# Reading a nanobody interface on an ArsR family regulator

An arginine stands out from one helix of this site, its long, positively charged side chain surrounded by glutamates, a leucine and a phenylalanine. It belongs to our target, an ArsR family transcriptional regulator from Thermodesulfobacteriota, and the binder is a nanobody. All structures and outcomes here are computed, not measured, with each effect coming from a comparison of predicted interfaces.

Target sequence: METLAFFFKALADPTRLRILRCLTHGELCVCDIMAALDMPQSTVSRHLATLRHAGLVAGRRGGKWMYYRLAEQDSHLAGSVAEMLTGPGSPLHDFPEARGDESRLRHHFETKDAAKCD

Starting nanobody: QVQLVESGGGLVQAGGSLRLSCAASGSTGGDNSMGWYRQAPGKERELVAAIDSDGFPDYADSVKGRFTISRDNAKNTVYLQMNSLKPEDTAVYYCNFDRLISVGGRARGENYWGKGTPVTVSS

A model of the two together, with the target as the first chain:
Amino acid sequence: METLAFFFKALADPTRLRILRCLTHGELCVCDIMAALDMPQSTVSRHLATLRHAGLVAGRRGGKWMYYRLAEQDSHLAGSVAEMLTGPGSPLHDFPEARGDESRLRHHFETKDAAKCD
Amino acid sequence: QVQLVESGGGLVQAGGSLRLSCAASGSTGGDNSMGWYRQAPGKERELVAAIDSDGFPDYADSVKGRFTISRDNAKNTVYLQMNSLKPEDTAVYYCNFDRLISVGGRARGENYWGKGTPVTVSS
């Protein structure tokens, strides 16, 4: 019960839901997420750590950059919840914050400095 | 993978109207944003108006109330109705198609531009 309770607690935050929605597009580095949410690195990294500890995201090192993706779930219950929230037809796309986050992420990729993560 | 064909530009007197069209063809499926940017000589390219595939528009402050963007998803075509035109609206207008895609599991931007259609507003 403790692991499952922490999984739901990690979902119960607007910023973490916005991060999960951004990751439905695929793997992103921390700078991409910062741009999408218009938030400082310290805030984004703290939320990513919570999501990672709850098993909702996975990180990997790609050179000097950290990349994050939606994690596969190892229980049927956690898998069903993750599929509802982040799979095809995700309701997270319908919230007003999603339009702003989407627009900032698109703009970020248009203007992304070649010295940043690829 | 996406080709954009603009039309409707030209010369018009101040206070007049023009309607720009941009048809997108090729791999145009999924959520995306289409719109118009403009560039006057010696200036940077700037957003004029954009509209996402759900029909939600965004306008530059300088054109609000005068320009209206609309979209026909069945034809993959975006329209810009430009009313009450001013000499400062003179520019080359570029159609833009923009979306987020996954390449090798990584999220990436994919961006396409039209060749541009000149608009001249004489005083």

Numbering runs sequentially along each chain, without an antibody scheme. The arginine is target Arg106, and the binder happens to have an Arg106 too. At the start, the binder's CDR3 loop reaches both this helix and a strand carrying target Glu27, while CDR2 touches target Arg99. Each round modifies the baseline, the best design so far.

## Round 1

With p.Ser102Pro and p.Arg106Pro in CDR3, the modelled interface deteriorates sharply. Binder Ser102 only grazes target His25 and Gly26, but binder Arg106 forms salt bridges with target Glu27 and Asp118. Proline removes that charge and restricts the backbone. The variant has no reliable pose, so we cannot tell which change does the damage.

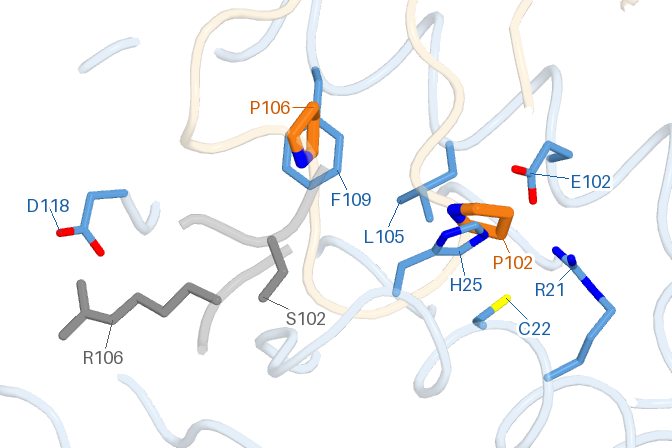
p.Arg106Pro and p.Ser102Pro laid onto the baseline pose near target His25, Phe109 and Asp118, with old side chains gray, new ones orange and target residues blue. Each close-up shows one of several predicted models, with close polar atoms joined by dashes; the text counts only contacts that most of the models share.

## Round 2

The pair p.Ser33Gln and p.Gly105Gln comes out far behind in the prediction. Binder Ser33, in CDR1, just reaches target Arg106, while Gly105 in CDR3 makes a backbone hydrogen bond with target Glu27. Glycine allows backbone angles that glutamine disfavors, which may matter here. With two changes and no dependable pose, that remains a guess.

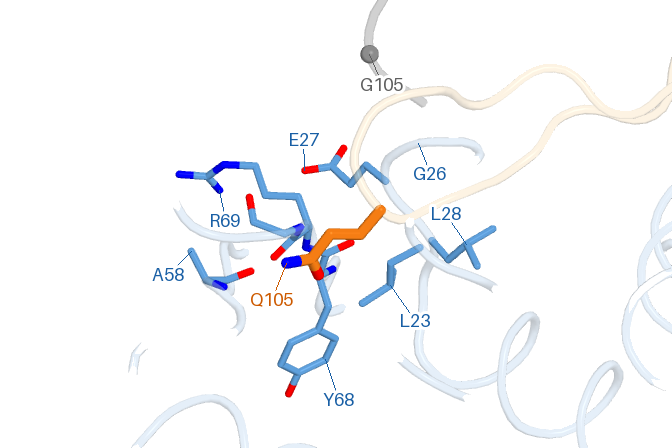
p.Gly105Gln, overlaid on the baseline pose beside target Gly26, Glu27 and Leu28.

## Round 3

Combining p.Phe56Val in CDR2 with p.Leu100Tyr in CDR3 is predicted to weaken binding greatly. Binder Phe56 lies against target Arg99, and Leu100 nestles among target His25, Glu102, Leu105, Arg106 and Phe109. Valine may be too short for the first contact, or tyrosine too bulky for the second. The variant cannot be placed with confidence.

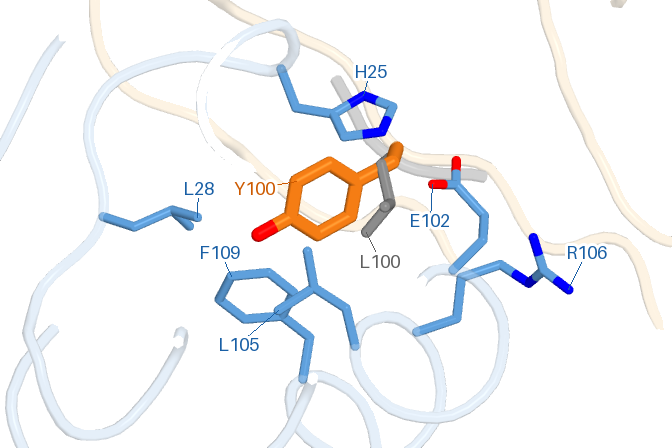
p.Leu100Tyr on the baseline pose, among target His25, Leu105, Arg106 and Phe109.

## Round 4

After p.Ser33Lys and p.Arg108Leu, the modelled interface deteriorates severely. Lysine could bring a positive charge near target Arg106, and leucine cannot keep the salt bridge from binder Arg108, in CDR3, to target Asp118. Either might contribute, but no trustworthy pose emerges.

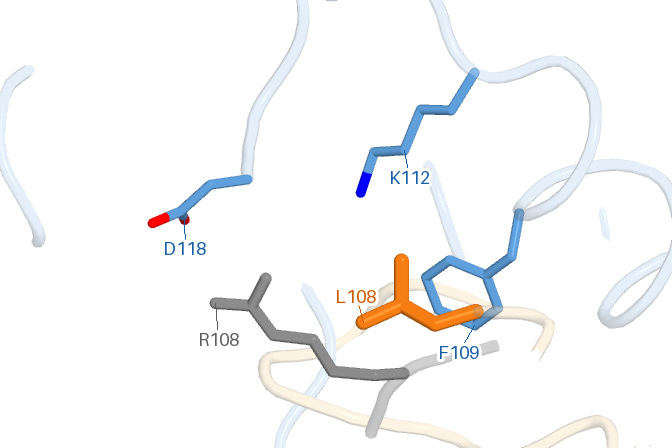
p.Arg108Leu, superimposed on the baseline pose near target Phe109, Lys112 and Asp118.

## Round 5

A variant carrying p.Ser102Lys and p.Arg106Ala falls far behind in the prediction. Alanine gives up binder Arg106's salt bridges, and lysine puts a long charged chain where a small serine skims target His25 and Gly26. Its placement is uncertain, and the two effects cannot be separated.

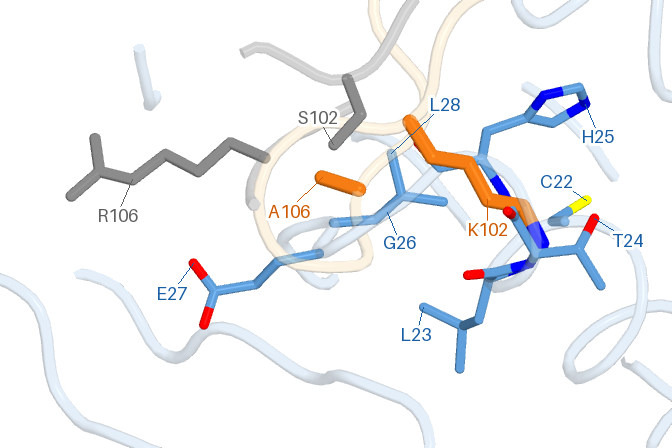
p.Arg106Ala and p.Ser102Lys on the baseline pose, alongside target His25, Gly26 and Glu27.

## Round 6

Together, p.Ala107Val and p.Arg108Tyr are predicted to weaken binding. Binder Ala107, in CDR3, fits against target His25, Gly26 and Leu28 while its backbone hydrogen-bonds to Glu27. Branched valine may crowd this spot, and tyrosine lacks the charge that pairs with target Asp118. The pose is too doubtful to confirm either idea.

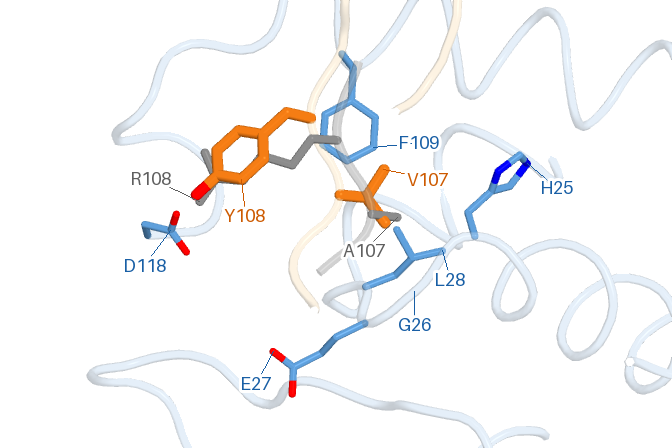
p.Ala107Val and p.Arg108Tyr with target His25, Gly26, Glu27, Leu28 and Asp118.

## Round 7

The single CDR3 change p.Asp98Val comes out behind in the prediction. Binder Asp98 forms a salt bridge with target Arg106, although it also sits near the like charge of target Glu110. Valine offers neither neighbor a polar partner, which may be costly in this baseline. No convincing pose is available to check.

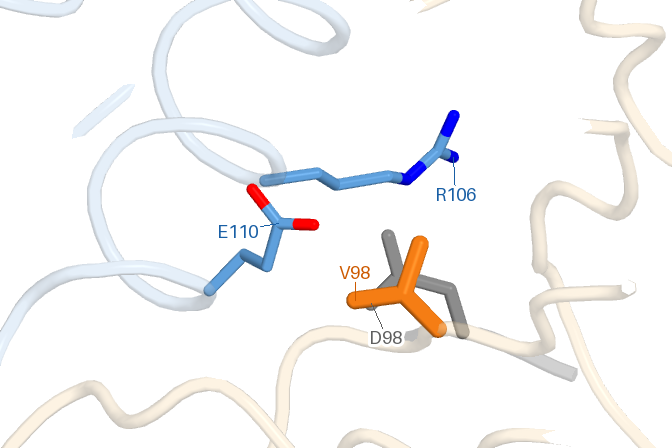
p.Asp98Val beside target Arg106 and Glu110.

## Round 8

Introducing p.Arg106Tyr and p.Gly109Asp in CDR3 makes the modelled interface deteriorate heavily. Tyrosine cannot form the arginine's salt bridges, and aspartate adds bulk and charge where binder Gly109 brushes target Phe109. The variant finds no settled position, leaving the cause open.

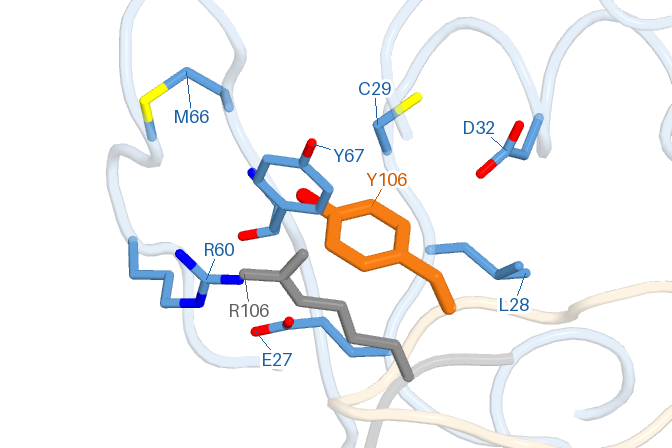
p.Arg106Tyr, laid onto the baseline pose near target Glu27, Arg60 and Tyr67.

## Round 9

The changes p.Arg106Lys and p.Arg108Trp are predicted to weaken binding substantially. Both binder arginines pair with target Asp118 in the baseline. Lysine keeps a positive charge, whereas tryptophan replaces one with a large ring system. Without a reliable pose, neither change can be singled out.

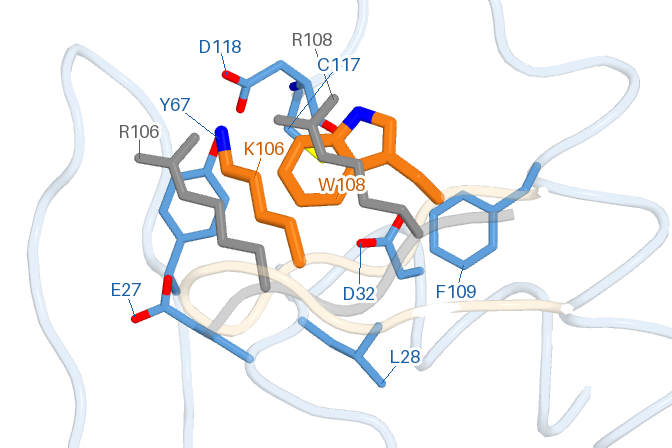
p.Arg106Lys and p.Arg108Trp on the baseline pose, near target Glu27, Phe109 and Asp118.

## Round 10

With p.Asp58Glu in CDR2 and p.Leu100Ile in CDR3, the modelled interface improves. Binder Asp58 has no consistent target contact, but glutamate, one carbon longer, hydrogen-bonds to target Ser103. Ile100 keeps the packing against target His25, Leu105, Arg106 and Phe109, though no longer Glu102.

Extra reach with largely preserved packing is a plausible explanation, but the credit belongs to the pair. Both changes enter the baseline.

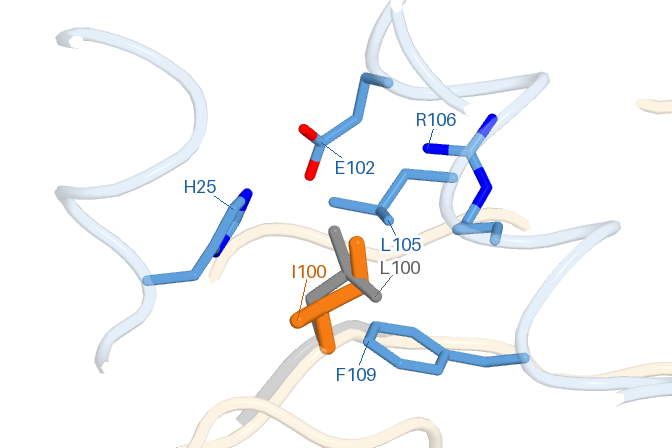
p.Leu100Ile among target His25, Glu102, Leu105, Arg106 and Phe109.

## Round 11

Adding p.Asp98Thr and p.Arg108Gln is predicted to strengthen binding. In the current baseline, neither original residue retains its starting salt bridging. Binder Asp98 rests against target Arg106 but is still close to negative Glu110. Threonine touches the arginine only lightly and removes that like charge while staying polar, unlike the earlier valine. Binder Gln108 grazes target Phe109, just as Arg108 does.

Relief of repulsion may explain the gain, though neither change is tested alone. Both are carried forward.

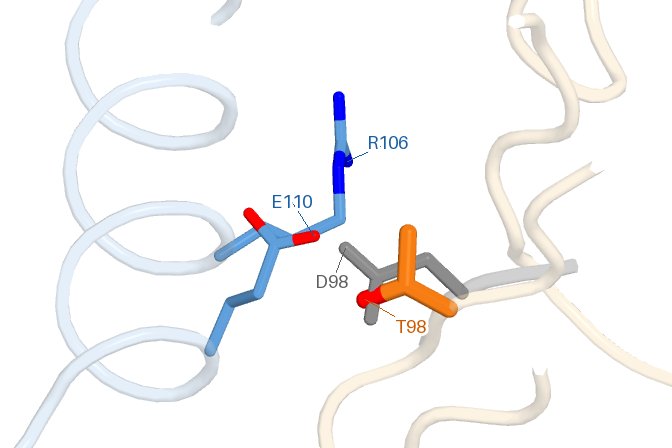
p.Asp98Thr between target Arg106 and Glu110.

## Round 12

On its own, p.Ala107Ser makes the modelled interface deteriorate. Serine keeps the backbone bond to target Glu27 and adds hydrogen bonds to the backbone of Gly26 and Glu27. It still packs against target His25 and Leu28, and now against Phe109 in place of Gly26.

The contacts alone do not explain the loss. Perhaps a hydroxyl gives up more in leaving water than it recovers in this snug, partly hydrophobic spot. Ala107 stays.

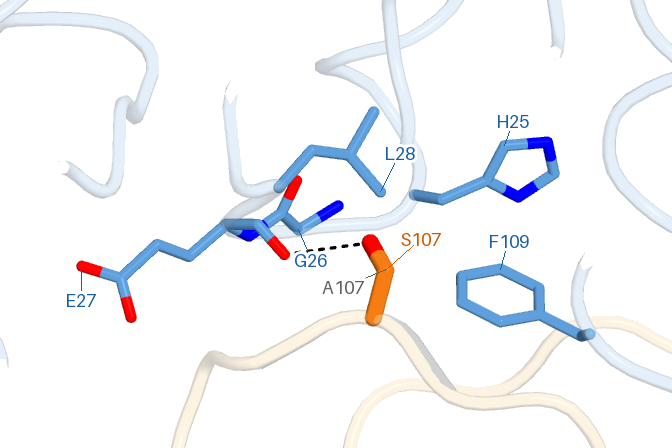
p.Ala107Ser with target His25, Gly26, Glu27, Leu28 and Phe109.

## Round 13

The change p.Asn96Leu, at the base of CDR3, comes out ahead in the prediction. Asparagine hardly reaches target Glu110, whereas leucine packs against it, presumably along the carbon portion of the side chain. Contacts also appear elsewhere: binder Leu47 in the framework and Glu58 both pack against target His107, and Glu58 hydrogen-bonds to it.

This suggests that one change helps seat a wider stretch of the helix. Leu96 joins the baseline.

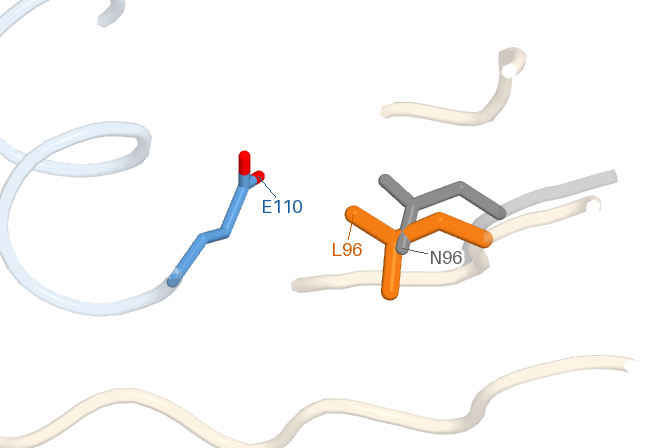
p.Asn96Leu next to target Glu110.

## Round 14

Pairing p.Leu96Met with p.Arg106Ala is predicted to weaken binding. Methionine makes only a glancing contact with target Glu110, where leucine packs. Binder Arg106, which by now rests on target Tyr67 near the like charge of Arg60, becomes an alanine that just touches Glu27. Binder Thr98 gains a hydrogen bond to target Glu110 but loses packing on target Arg106.

Lost packing seems to outweigh any electrostatic relief, though we cannot divide the cost between the changes.

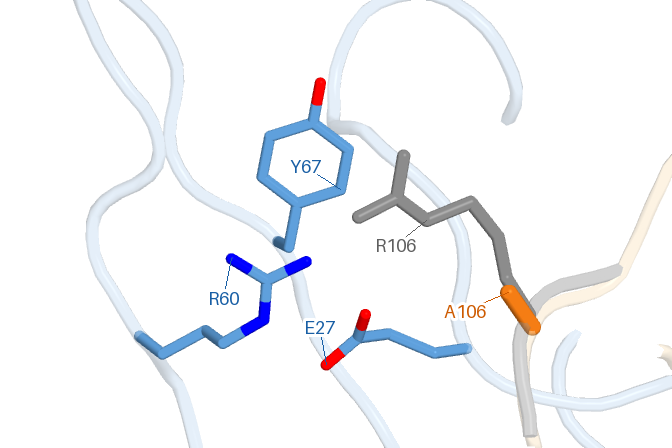
p.Arg106Ala near target Glu27, Arg60 and Tyr67.

## Round 15

With p.Arg106Lys alone, the prediction is essentially level with the baseline. Lysine keeps the packing on target Tyr67, and the close approach to Arg60 disappears. Either long, positive side chain appears to serve here. This hints that tryptophan was the problem in round 9, although the baseline differed then. Binder Arg106 is retained.

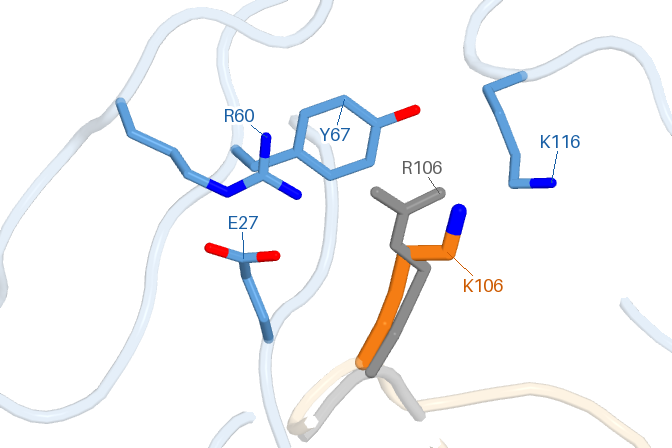
p.Arg106Lys with target Glu27, Arg60, Tyr67 and Lys116.

## Round 16

Under p.Asp52Ala in CDR2 and p.Asn111Lys in CDR3, the modelled interface deteriorates drastically. Alanine loses binder Asp52's salt bridge with target Arg99. Binder Asn111 packs against target Glu110 and hydrogen-bonds to the backbone of Phe109. Lysine instead bonds to Glu110's backbone, without forming the salt bridge their charges might suggest.

Binder Leu47 and Glu58 also lose their packing on target His107. The disturbance thus spreads along the helix, and either change could be responsible.

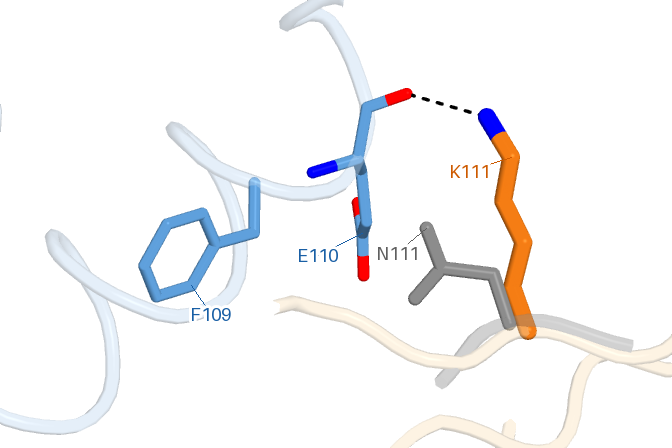
p.Asn111Lys beside target Phe109 and Glu110.

## The resulting design

The best design is the baseline from round 13, carrying p.Asp58Glu, p.Asn96Leu, p.Asp98Thr, p.Leu100Ile and p.Arg108Gln. It comes out far ahead of the start in the prediction, and its interface is modelled with confidence.

Final nanobody: QVQLVESGGGLVQAGGSLRLSCAASGSTGGDNSMGWYRQAPGKERELVAAIDSDGFPEYADSVKGRFTISRDNAKNTVYLQMNSLKPEDTAVYYCLFTRIISVGGRAQGENYWGKGTPVTVSS

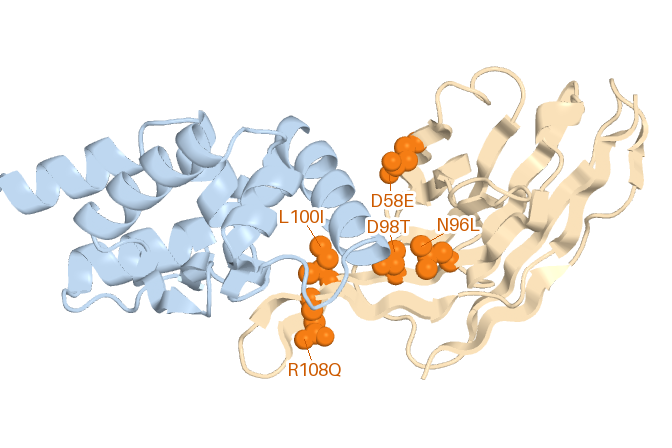
The whole final complex, with the target pale blue, the binder pale orange and side chains that differ from the start as orange spheres.

## What this target wants

The predictions favor a binder that follows the target helix from Arg99 to Glu110 while holding the Glu27 strand.

Along the helix, they favor acidic partners for the arginines. Binder Asp52 and Asp54 form salt bridges with target Arg99, with Phe56 packed alongside. Binder Glu58 pairs with target Arg106 and hydrogen-bonds to Ser103 and His107, while Leu47 rests against His107. A medium aliphatic side chain, Ile100, suits the patch formed by target His25, Leu105, Arg106 and Phe109.

Around target Glu110, the favored partners are uncharged. Binder Leu96 and Thr98 pack against it, as do Asn111 and framework Tyr37, which adds a hydrogen bond.

At the strand, the predictions favor small binder residues, Gly105 and Ala107, whose backbones bond to target Glu27. Between them, arginine or lysine at binder position 106 can rest on target Tyr67.

The clearest changes to avoid are serine at binder position 107 and, at least in the starting design, valine at 98. Evidence from paired changes is less certain, but it counsels against prolines in CDR3, larger residues at 33, 105 or 107, aromatic rings at 100 or 108, and shortening the CDR2 side chains that meet target Arg99.